A binder for this site on sporulation initiation phosphotransferase F, from Verrucomicrobiota, must satisfy two kinds of chemistry at once. Three phenylalanines form a hydrophobic patch on a helical surface, while nearby glutamates and arginines need water or polar partners. The binder considered here is an antibody Fv. All structures, and all gains or losses in binding, come from computation rather than measurement.

Target sequence: MPRPLILTIDDSKALRLFIAKALANFQCDTDEASNGFNAFFAIERARPDLILLDVLMPVMEGWETLRRLKAAPELADIPVIMLTSPADRPLIAELLTMGAAGTVMKPFNEAALLEAIKPVLKLKPAKR

Starting Fv: VH: QVQLQESGPGLVKPSETLSLTCTVSGFTSSLTFFHWVRQAPGKGLEWLGVINGSGLSKYNTPFTSRLTISVDTSKNQFSLKLSSVTAADTAVYYCARSRRGALDHWGQGTLVTVSS VL: EIVLTQSPDFQSVTPKEKVTITCRASQSVNKYLHWYQQKPDQSPKLLIKHASTLVSGIPSRFSGSGSGTDFTLTINSLEAEDAATYYCQQSEDNKVTFGQGTKLEIK

Backbone model:
């Protein structure tokens, strides 16, 4: 049974750790990148089944990262969920128009994260 | 089968710009990363930087002010320019392709000597 | 920056002996660690990718192991043609780094 790979692209180490811990309850693998440039290196290394993408990051912002992901034919079909803040609310409609598969507003708990993932990726609980 | 070949002048004067080109058979994907690596005589491998087909590039920190890596997908080439060279830049220069992080194909290397 | 430290720097070895070369990373590289062989006046050649996957065409006497920070390249029953310099390289970080190299010579 294939384990989906979820890539988190966010400059906050604490948030990446939180997401990794939440996803550890499921049969999936995780990867991470601290900015958009690092994300493309990680993608070439191992193609993800889902991308969680922060809007504001140093080096390459989430807007530009989403644009590049959707412009590349090899990558355009990977679902992208945007990790937004209240300051990003005016951008949400544009991000969805650009091809984001959904959004989740920070701060979020595990349940909110999983509800955002559910429409785009099937996750099986980890066996205990 | 990917093949890579470095080309450029073997002798460069101090303070000038070292310029090399790597020609790649099978240059096909905007996602594939291509690297420049050098090796001074008797020394180890030193990574200089990387570029992909879409022009995303990253340089090793000591070189950020002197190094430019560029790509020309219409010619299946990527290139290196290293400005303000000194004798310390004398090395064999390799181009290489990575797959999933491993540099699985290397050019044969070209020696560049920096000398008056 | 992730620093890779190889041990030993140099080793003189007798044919048919087992050789072990180590690579230690300054922080975890998961299994994104690769090994290269370089003979004099030649380009490096990939031997092992992703810690333990032997590259097609490389003799089975070569093997790799480890994850995280501690990695090992093993040559079982060294042959004369294995005299070379060996490098580890990480790709966990988007800035590629190499170990300083380990030179093997035949006694």
């Amino acid at each position: 049974m294939p384990r989906p790979l979820i890539l988190t692209i966010d400059d906050s180490k604490a948030l990446r750790l939180f997401i990794a811990k939440a996803l550890a309850n499921f049969q999936c693998d995780t990867d991470e990148a601290s900015n958009g440039f690092n994300a493309f290196f990680a993608i070439e290394r191992a193609r993800p089944d889902l991308i969680l993408l922060d809007v504001l990051m140093p080096v390459m912002e989430g807007w530009e990262t989403l644009r590049r992901l959707k412009a590349a034919p090899e990558l355009a079909d990977i679902p992208v969920i945007m990790l937004t803040s209240p300051a990003d609310r005016p951008l949400i409609a544009e991000l969805l128009t650009m091809g984001a598969a959904g959004t989740v507003m920070k701060p979020f708990n595990e349940a909110a994260l999983l509800e955002a993932i559910k429409p785009v990726l099937k996750l099986k609980p980890a066996k205990r | 089968q990917v093949q890579l070949q470095e080309s450029g002048p073997g002798l460069v004067k101090p303070s000038e710009t070292l310029s090399l080109t790597c020609t790649v058979s099978g240059f096909t994907s905007s996602l594939t990363f291509f690297h420049w690596v050098r090796q001074a005589p008797g020394k180890g491998l030193e990574w200089l930087g990387v570029i992909n087909g879409s022009g995303l590039s990253k340089y090793n920190t000591p070189f950020t002010s002197r190094l430019t890596i560029s790509v020309d997908t219409s010619k299946n080439q990527f290139s290196l320019k290293l400005s303000s060279v000194t004798a310390a830049d004398t090395a064999v220069y390799y181009c290489a392709r990575s797959r999933r992080g491993a540099l699985d194909h290397w050019g044969q290397g070209t020696l560049v000597t920096v000398s008056s | 920056e992730i620093v890779l430290t190889q041990s030993p720097d140099f080793q003189s070895v007798t044919p048919k002996e087992k050789v072990t070369i180590t690579c230690r990373a300054s922080q975890s590289v998961n299994k994104y660690l690769h090994w290269y062989q370089q003979k004099p006046d030649q380009s490096p050649k990939l031997l092992i990718k992703h810690a333990s996957t032997l590259v097609s065409g490389i003799p089975s006497r070569f093997s790799g192991s480890g994850s995280g920070t501690d990695f090992t390249l093993t040559i079982n029953s060294l042959e004369a043609e294995d005299a070379a310099t060996y490098y580890c390289q990480q790709s966990e970080d988007n800035k590629v780094t190499f170990g300083q190299g380990t030179k093997l010579e035949i006694k």

Numbering is sequential along each chain. Binder residues carry the prefix VH or VL, and unprefixed residues belong to the target. Initially, VH F33, VH L56, VH K58, VL S91 and VL N94 cover the aromatic patch of F37, F40 and F41. VH R100, VL Y32 and VL E92 gather around R45, while VH S29 and VH L31 reach the loop bearing E74. Each trial mutates the working design, the best variant so far.

## Trial 1: VH S54M and VL N94T

Predicted binding after VH S54M and VL N94T is far better than that of the starting Fv. In CDR-H2, serine only grazes R68, whereas methionine lies against both R68 and F40. In CDR-L3, threonine gives up asparagine's hydrogen bond to N38 but still touches N38 and F41 and adds F37. VH R100 loses its hydrogen bond to the R45 backbone. Wider coverage of the aromatic patch plausibly outweighs the lost bonds, although neither mutation can be credited alone. Both enter the working design.

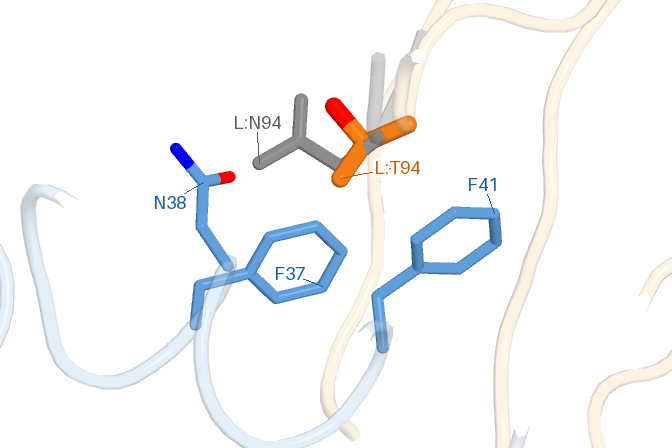
VL N94T, with the old side chain in gray, the new one in orange, and target residues F37, N38 and F41 in blue. Each close-up shows one of several predicted models, with close polar atoms joined by dashes; the description keeps to bonds found in a majority of the models.

## Trial 2: VH S29N and VL E92G

The combination of VH S29N and VL E92G is predicted to be detrimental to binding. Asparagine preserves the CDR-H1 hydrogen bond to E74, and VH L31 gains contact with F40. Glycine keeps the backbone hydrogen bond to R45 but cannot replace glutamate's salt bridge. That loss, or a more flexible CDR-L3, may account for the decline. Neither mutation is kept.

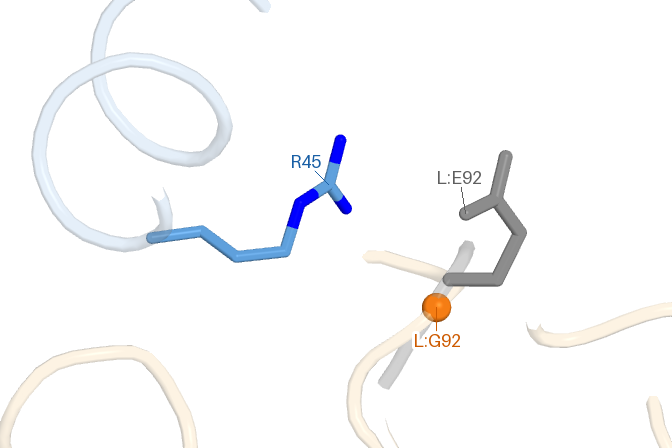
VL E92G beside target residue R45.

## Trial 3: VH F33M and VH M54I

VH F33M and VH M54I are expected to leave the Fv binding far less tightly. The CDR-H1 phenylalanine spans F37, F40, F41 and E44, while methionine reaches only F41. Isoleucine retains F40 but exchanges packing against R68 for a backbone hydrogen bond. VH S30 gains hydrogen bonds to E74, and VL S91 loses its bond to R45. Removing a ring from the aromatic cluster is a likely cause, though the two effects are not separated. The working design stands.

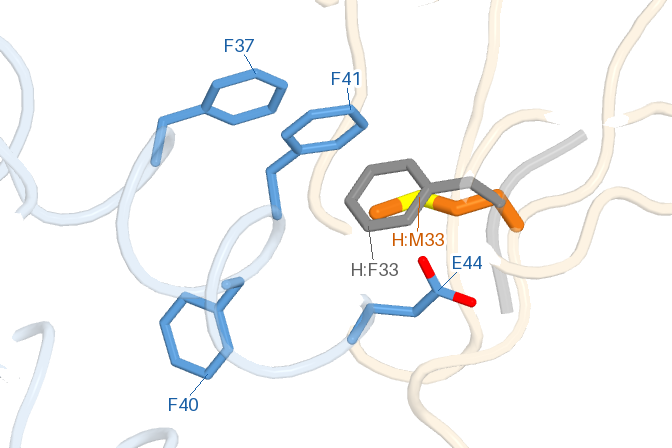
VH F33M with target residues F37, F40, F41 and E44.

## Trial 4: VH L31M and VL T94N

Together, VH L31M and VL T94N decrease the computed affinity. Methionine keeps leucine's contacts with E74 and L75 and adds F40. The restored asparagine, however, touches only F41, where threonine also meets F37 and N38, and VH F33 loses F37 too. Poorer coverage of F37 may be the larger effect. The pair is set aside.

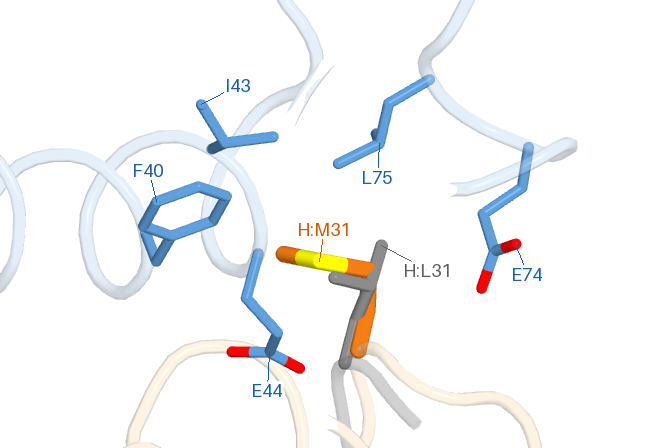
VH L31M among target residues F40, I43, E44, E74 and L75.

## Trial 5: VH M54E

The modelled interaction of the VH M54E variant loses a great deal of strength against the working design. Methionine rests against F40 and R68, but the variant cannot be placed reliably, so its contacts are unknown. This single mutation shows that the position matters. A carboxylate is presumably costly to desolvate beside F40, even with an arginine nearby. Methionine stays.

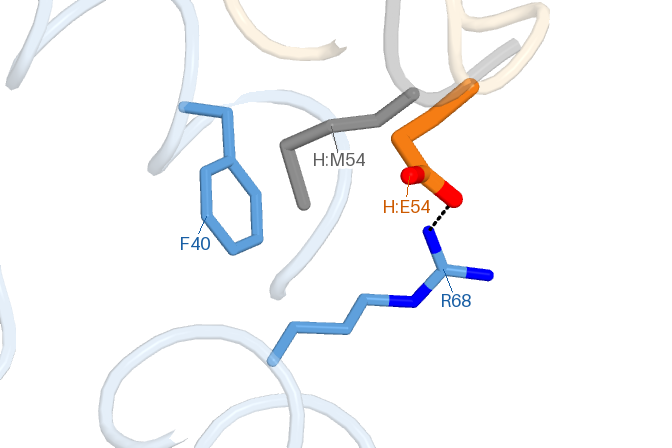
VH M54E near target residues F40 and R68.

## Trial 6: VH L31F and VH M54N

With VH L31F and VH M54N, predicted binding is far worse than that of the working design. Beforehand, leucine contacts E74 and L75, and methionine contacts F40 and R68. The mutated complex is too uncertain to interpret. A bulky ring may crowd the loop, or a short amide may serve F40 poorly, but both ideas are conjecture. Neither mutation is retained.

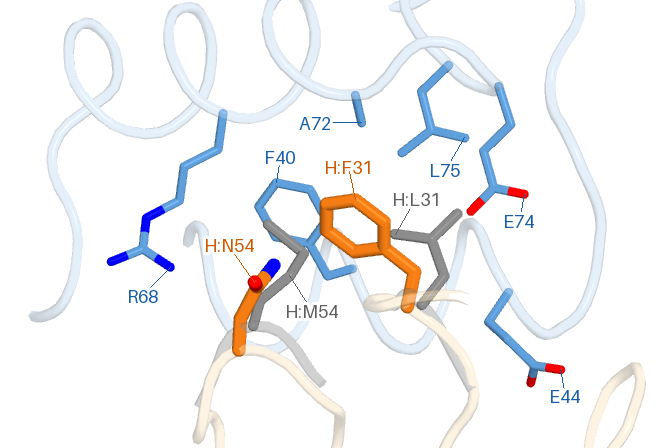
VH L31F and VH M54N with target residues F40, E44, R68, A72, E74 and L75.

## Trial 7: VL Y32W and VL T94S

For predicted binding, VL Y32W with VL T94S is beneficial. In CDR-L1, tryptophan lies against R45 as tyrosine does, and its larger ring may better suit the arginine's flat, cationic end. Serine retains threonine's contacts with F37 and F41 and forms a hydrogen bond to N38. Backbone-mediated hydrogen bonds also appear between VH M54 and R68 and between VH R100 and R45, while VL E92 loses its salt bridge. The gain belongs to the pair, and both mutations are carried forward.

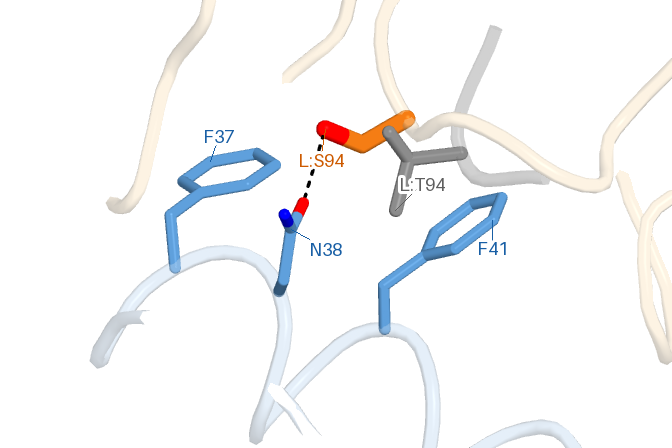
VL T94S beside target residues F37, N38 and F41.

## Trial 8: VH L56E

VH L56E is expected to leave the Fv binding about as tightly as before. This CDR-H2 leucine touches F37, F40 and R68, whereas glutamate keeps F37 and forms a salt bridge with R68. VH M54 loses its F40 contact and its hydrogen bond to R68, while VL W32 gains A46. The new ion pair seems roughly to repay the lost packing. The working design keeps leucine.

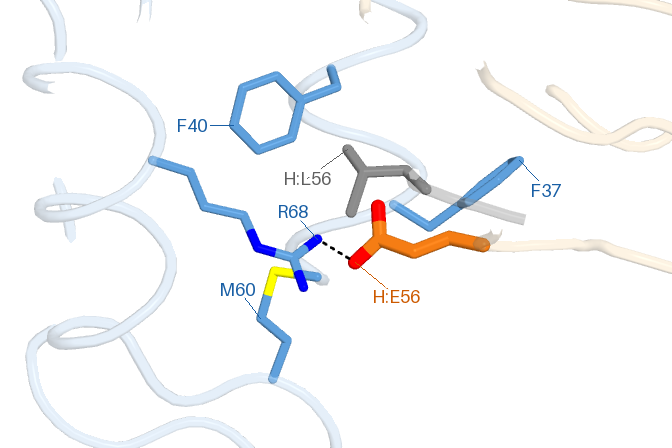
VH L56E with target residues F37, F40, M60 and R68.

## Trial 9: VH M54D and VH K58Y

VH M54D and VH K58Y jointly lower the predicted affinity. Aspartate forms a salt bridge with R68 but abandons methionine's contact with F40. Tyrosine, like lysine, rests on F37. VH S29 and VH L31 both lose E74, although VH L31 gains E44 and VL D93 bonds to N38. Charge pairing at VH position 54 appears a poor substitute for hydrophobic contact, though the tyrosine may also contribute. Both mutations are dropped.

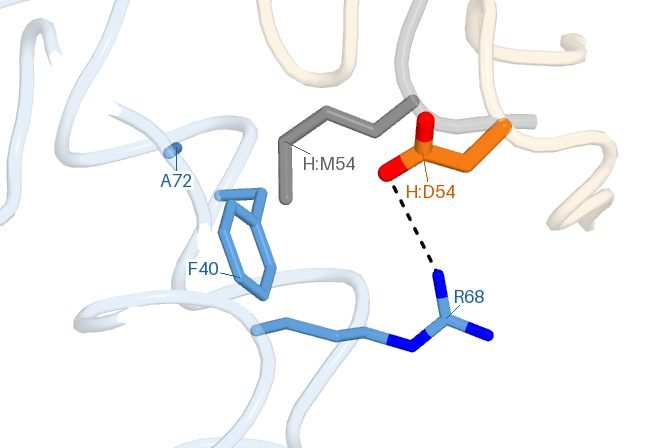
VH M54D near target residues F40, R68 and A72.

## Trial 10: VH S98M

The computed interaction of the VH S98M variant gains strength over the working design. This CDR-H3 serine scarcely reaches E44, whereas methionine extends to F41. VH L31 adds F40, VL W32 adds A46, and VH G101 makes a backbone hydrogen bond to E44, while VH R100 loses its bond to R45. The flexible, nonpolar side chain probably fills unused space beside the aromatic patch. The mutation joins the working design.

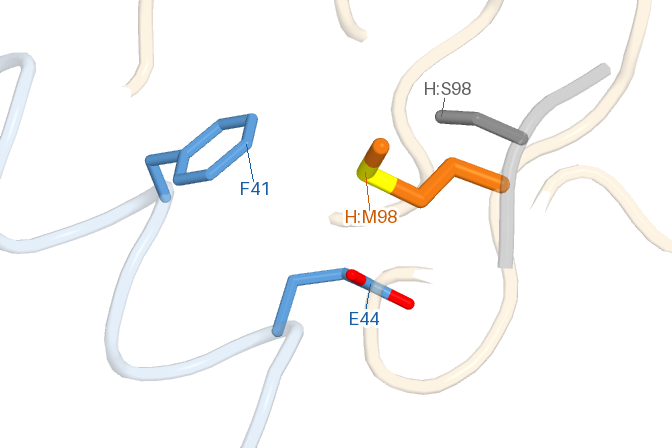
VH S98M beside target residues F41 and E44.

## Trial 11: VH L56M and VH R99S

Predicted binding after VH L56M and VH R99S is on par with that of the working design. Methionine reproduces leucine's contacts with F37, F40 and M60, and neither arginine nor serine does more than brush E44. VH K58 gains a hydrogen bond to N38, but the largely conserved packing fits the neutral result. Neither mutation is adopted.

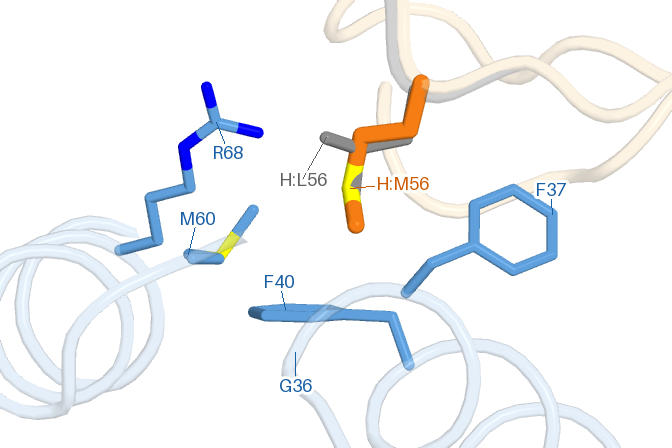
VH L56M among target residues G36, F37, F40, M60 and R68.

## Trial 12: VH S57T

For modelled binding, VH S57T is essentially neutral. Serine and threonine alike make only marginal contact with F37, so the extra methyl group in CDR-H2 apparently finds little to cover. The working design is unchanged.

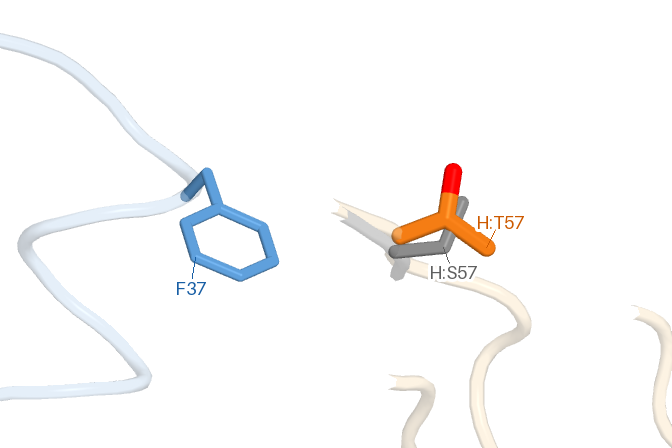
VH S57T near target residue F37.

## Trial 13: VH S29L and VL W32Y

VH S29L and VL W32Y are predicted to leave the Fv binding much less tightly. Leucine forfeits serine's hydrogen bond to E74 and finds no lasting contact in exchange. Tyrosine touches R45 and A46, as tryptophan does. VH L31 gains A72 and VL E92 regains its salt bridge, evidently without compensating. The missing hydrogen bond, the smaller ring or both may be responsible. The pair is not kept.

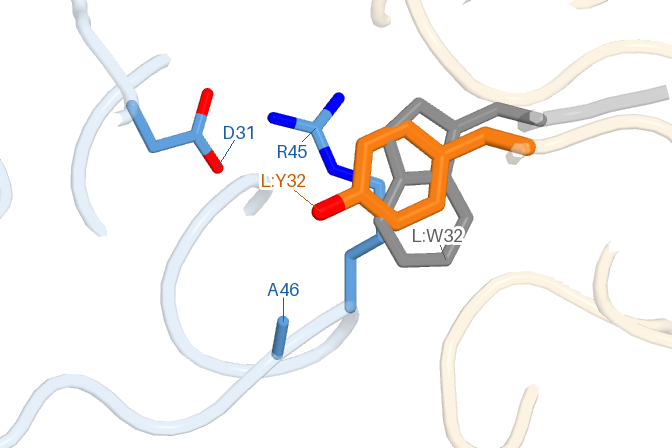
VL W32Y with target residues D31, R45 and A46.

## Trial 14: VH F33L and VH K58R

In combination, VH F33L and VH K58R decrease the expected affinity. Leucine holds F41 and E44 but lacks phenylalanine's reach to F37 and F40. Arginine retains lysine's F37 contact and adds a hydrogen bond to N38. Nearby, VH V50 gains F37, VH L31 trades E74 for E44, VH L56 loses M60, and VH G101 loses its bond to E44. As in trial 3, loss of the ring is a plausible cause, though again not an isolated one. Neither mutation is carried forward.

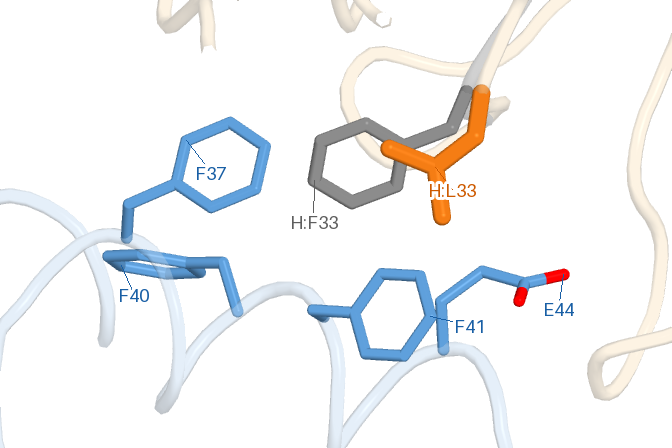
VH F33L with target residues F37, F40, F41 and E44.

## The resulting design

The highest-ranked design carries VH S54M, VH S98M, VL Y32W and VL N94S, accumulated in trials 1, 7 and 10. Its predicted binding is far better than that of the starting Fv, and its interface is modelled with confidence.

Final Fv: VH: QVQLQESGPGLVKPSETLSLTCTVSGFTSSLTFFHWVRQAPGKGLEWLGVINGMGLSKYNTPFTSRLTISVDTSKNQFSLKLSSVTAADTAVYYCARMRRGALDHWGQGTLVTVSS VL: EIVLTQSPDFQSVTPKEKVTITCRASQSVNKWLHWYQQKPDQSPKLLIKHASTLVSGIPSRFSGSGSGTDFTLTINSLEAEDAATYYCQQSEDSKVTFGQGTKLEIK

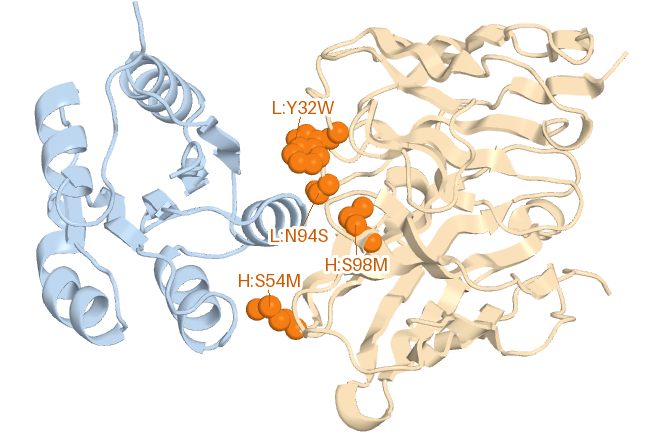
The whole final complex, with the target in pale blue, the binder in pale orange, and side chains that differ from the start as orange spheres.

The predictions favor broad nonpolar coverage of F37, F40 and F41, with phenylalanine at VH position 33 and methionines at VH positions 54 and 98. Single mutations support both methionines, whereas the case for the ring rests on paired ones. Paired mutations also suggest tryptophan at VL position 32 against R45, a small hydroxyl-bearing side chain at VL position 94 beside N38, and a hydrogen-bonding residue such as serine at VH position 29 facing E74.

VH positions 56, 57 and 99 tolerate the substitutions tried. The changes to avoid are acidic or short polar residues at VH position 54 and, less certainly, aliphatic replacements for VH F33, leucine at VH position 29 and glycine at VL position 92. An added salt bridge or hydrogen bond does not by itself improve predicted binding, particularly when it comes at the cost of contact with the three phenylalanines.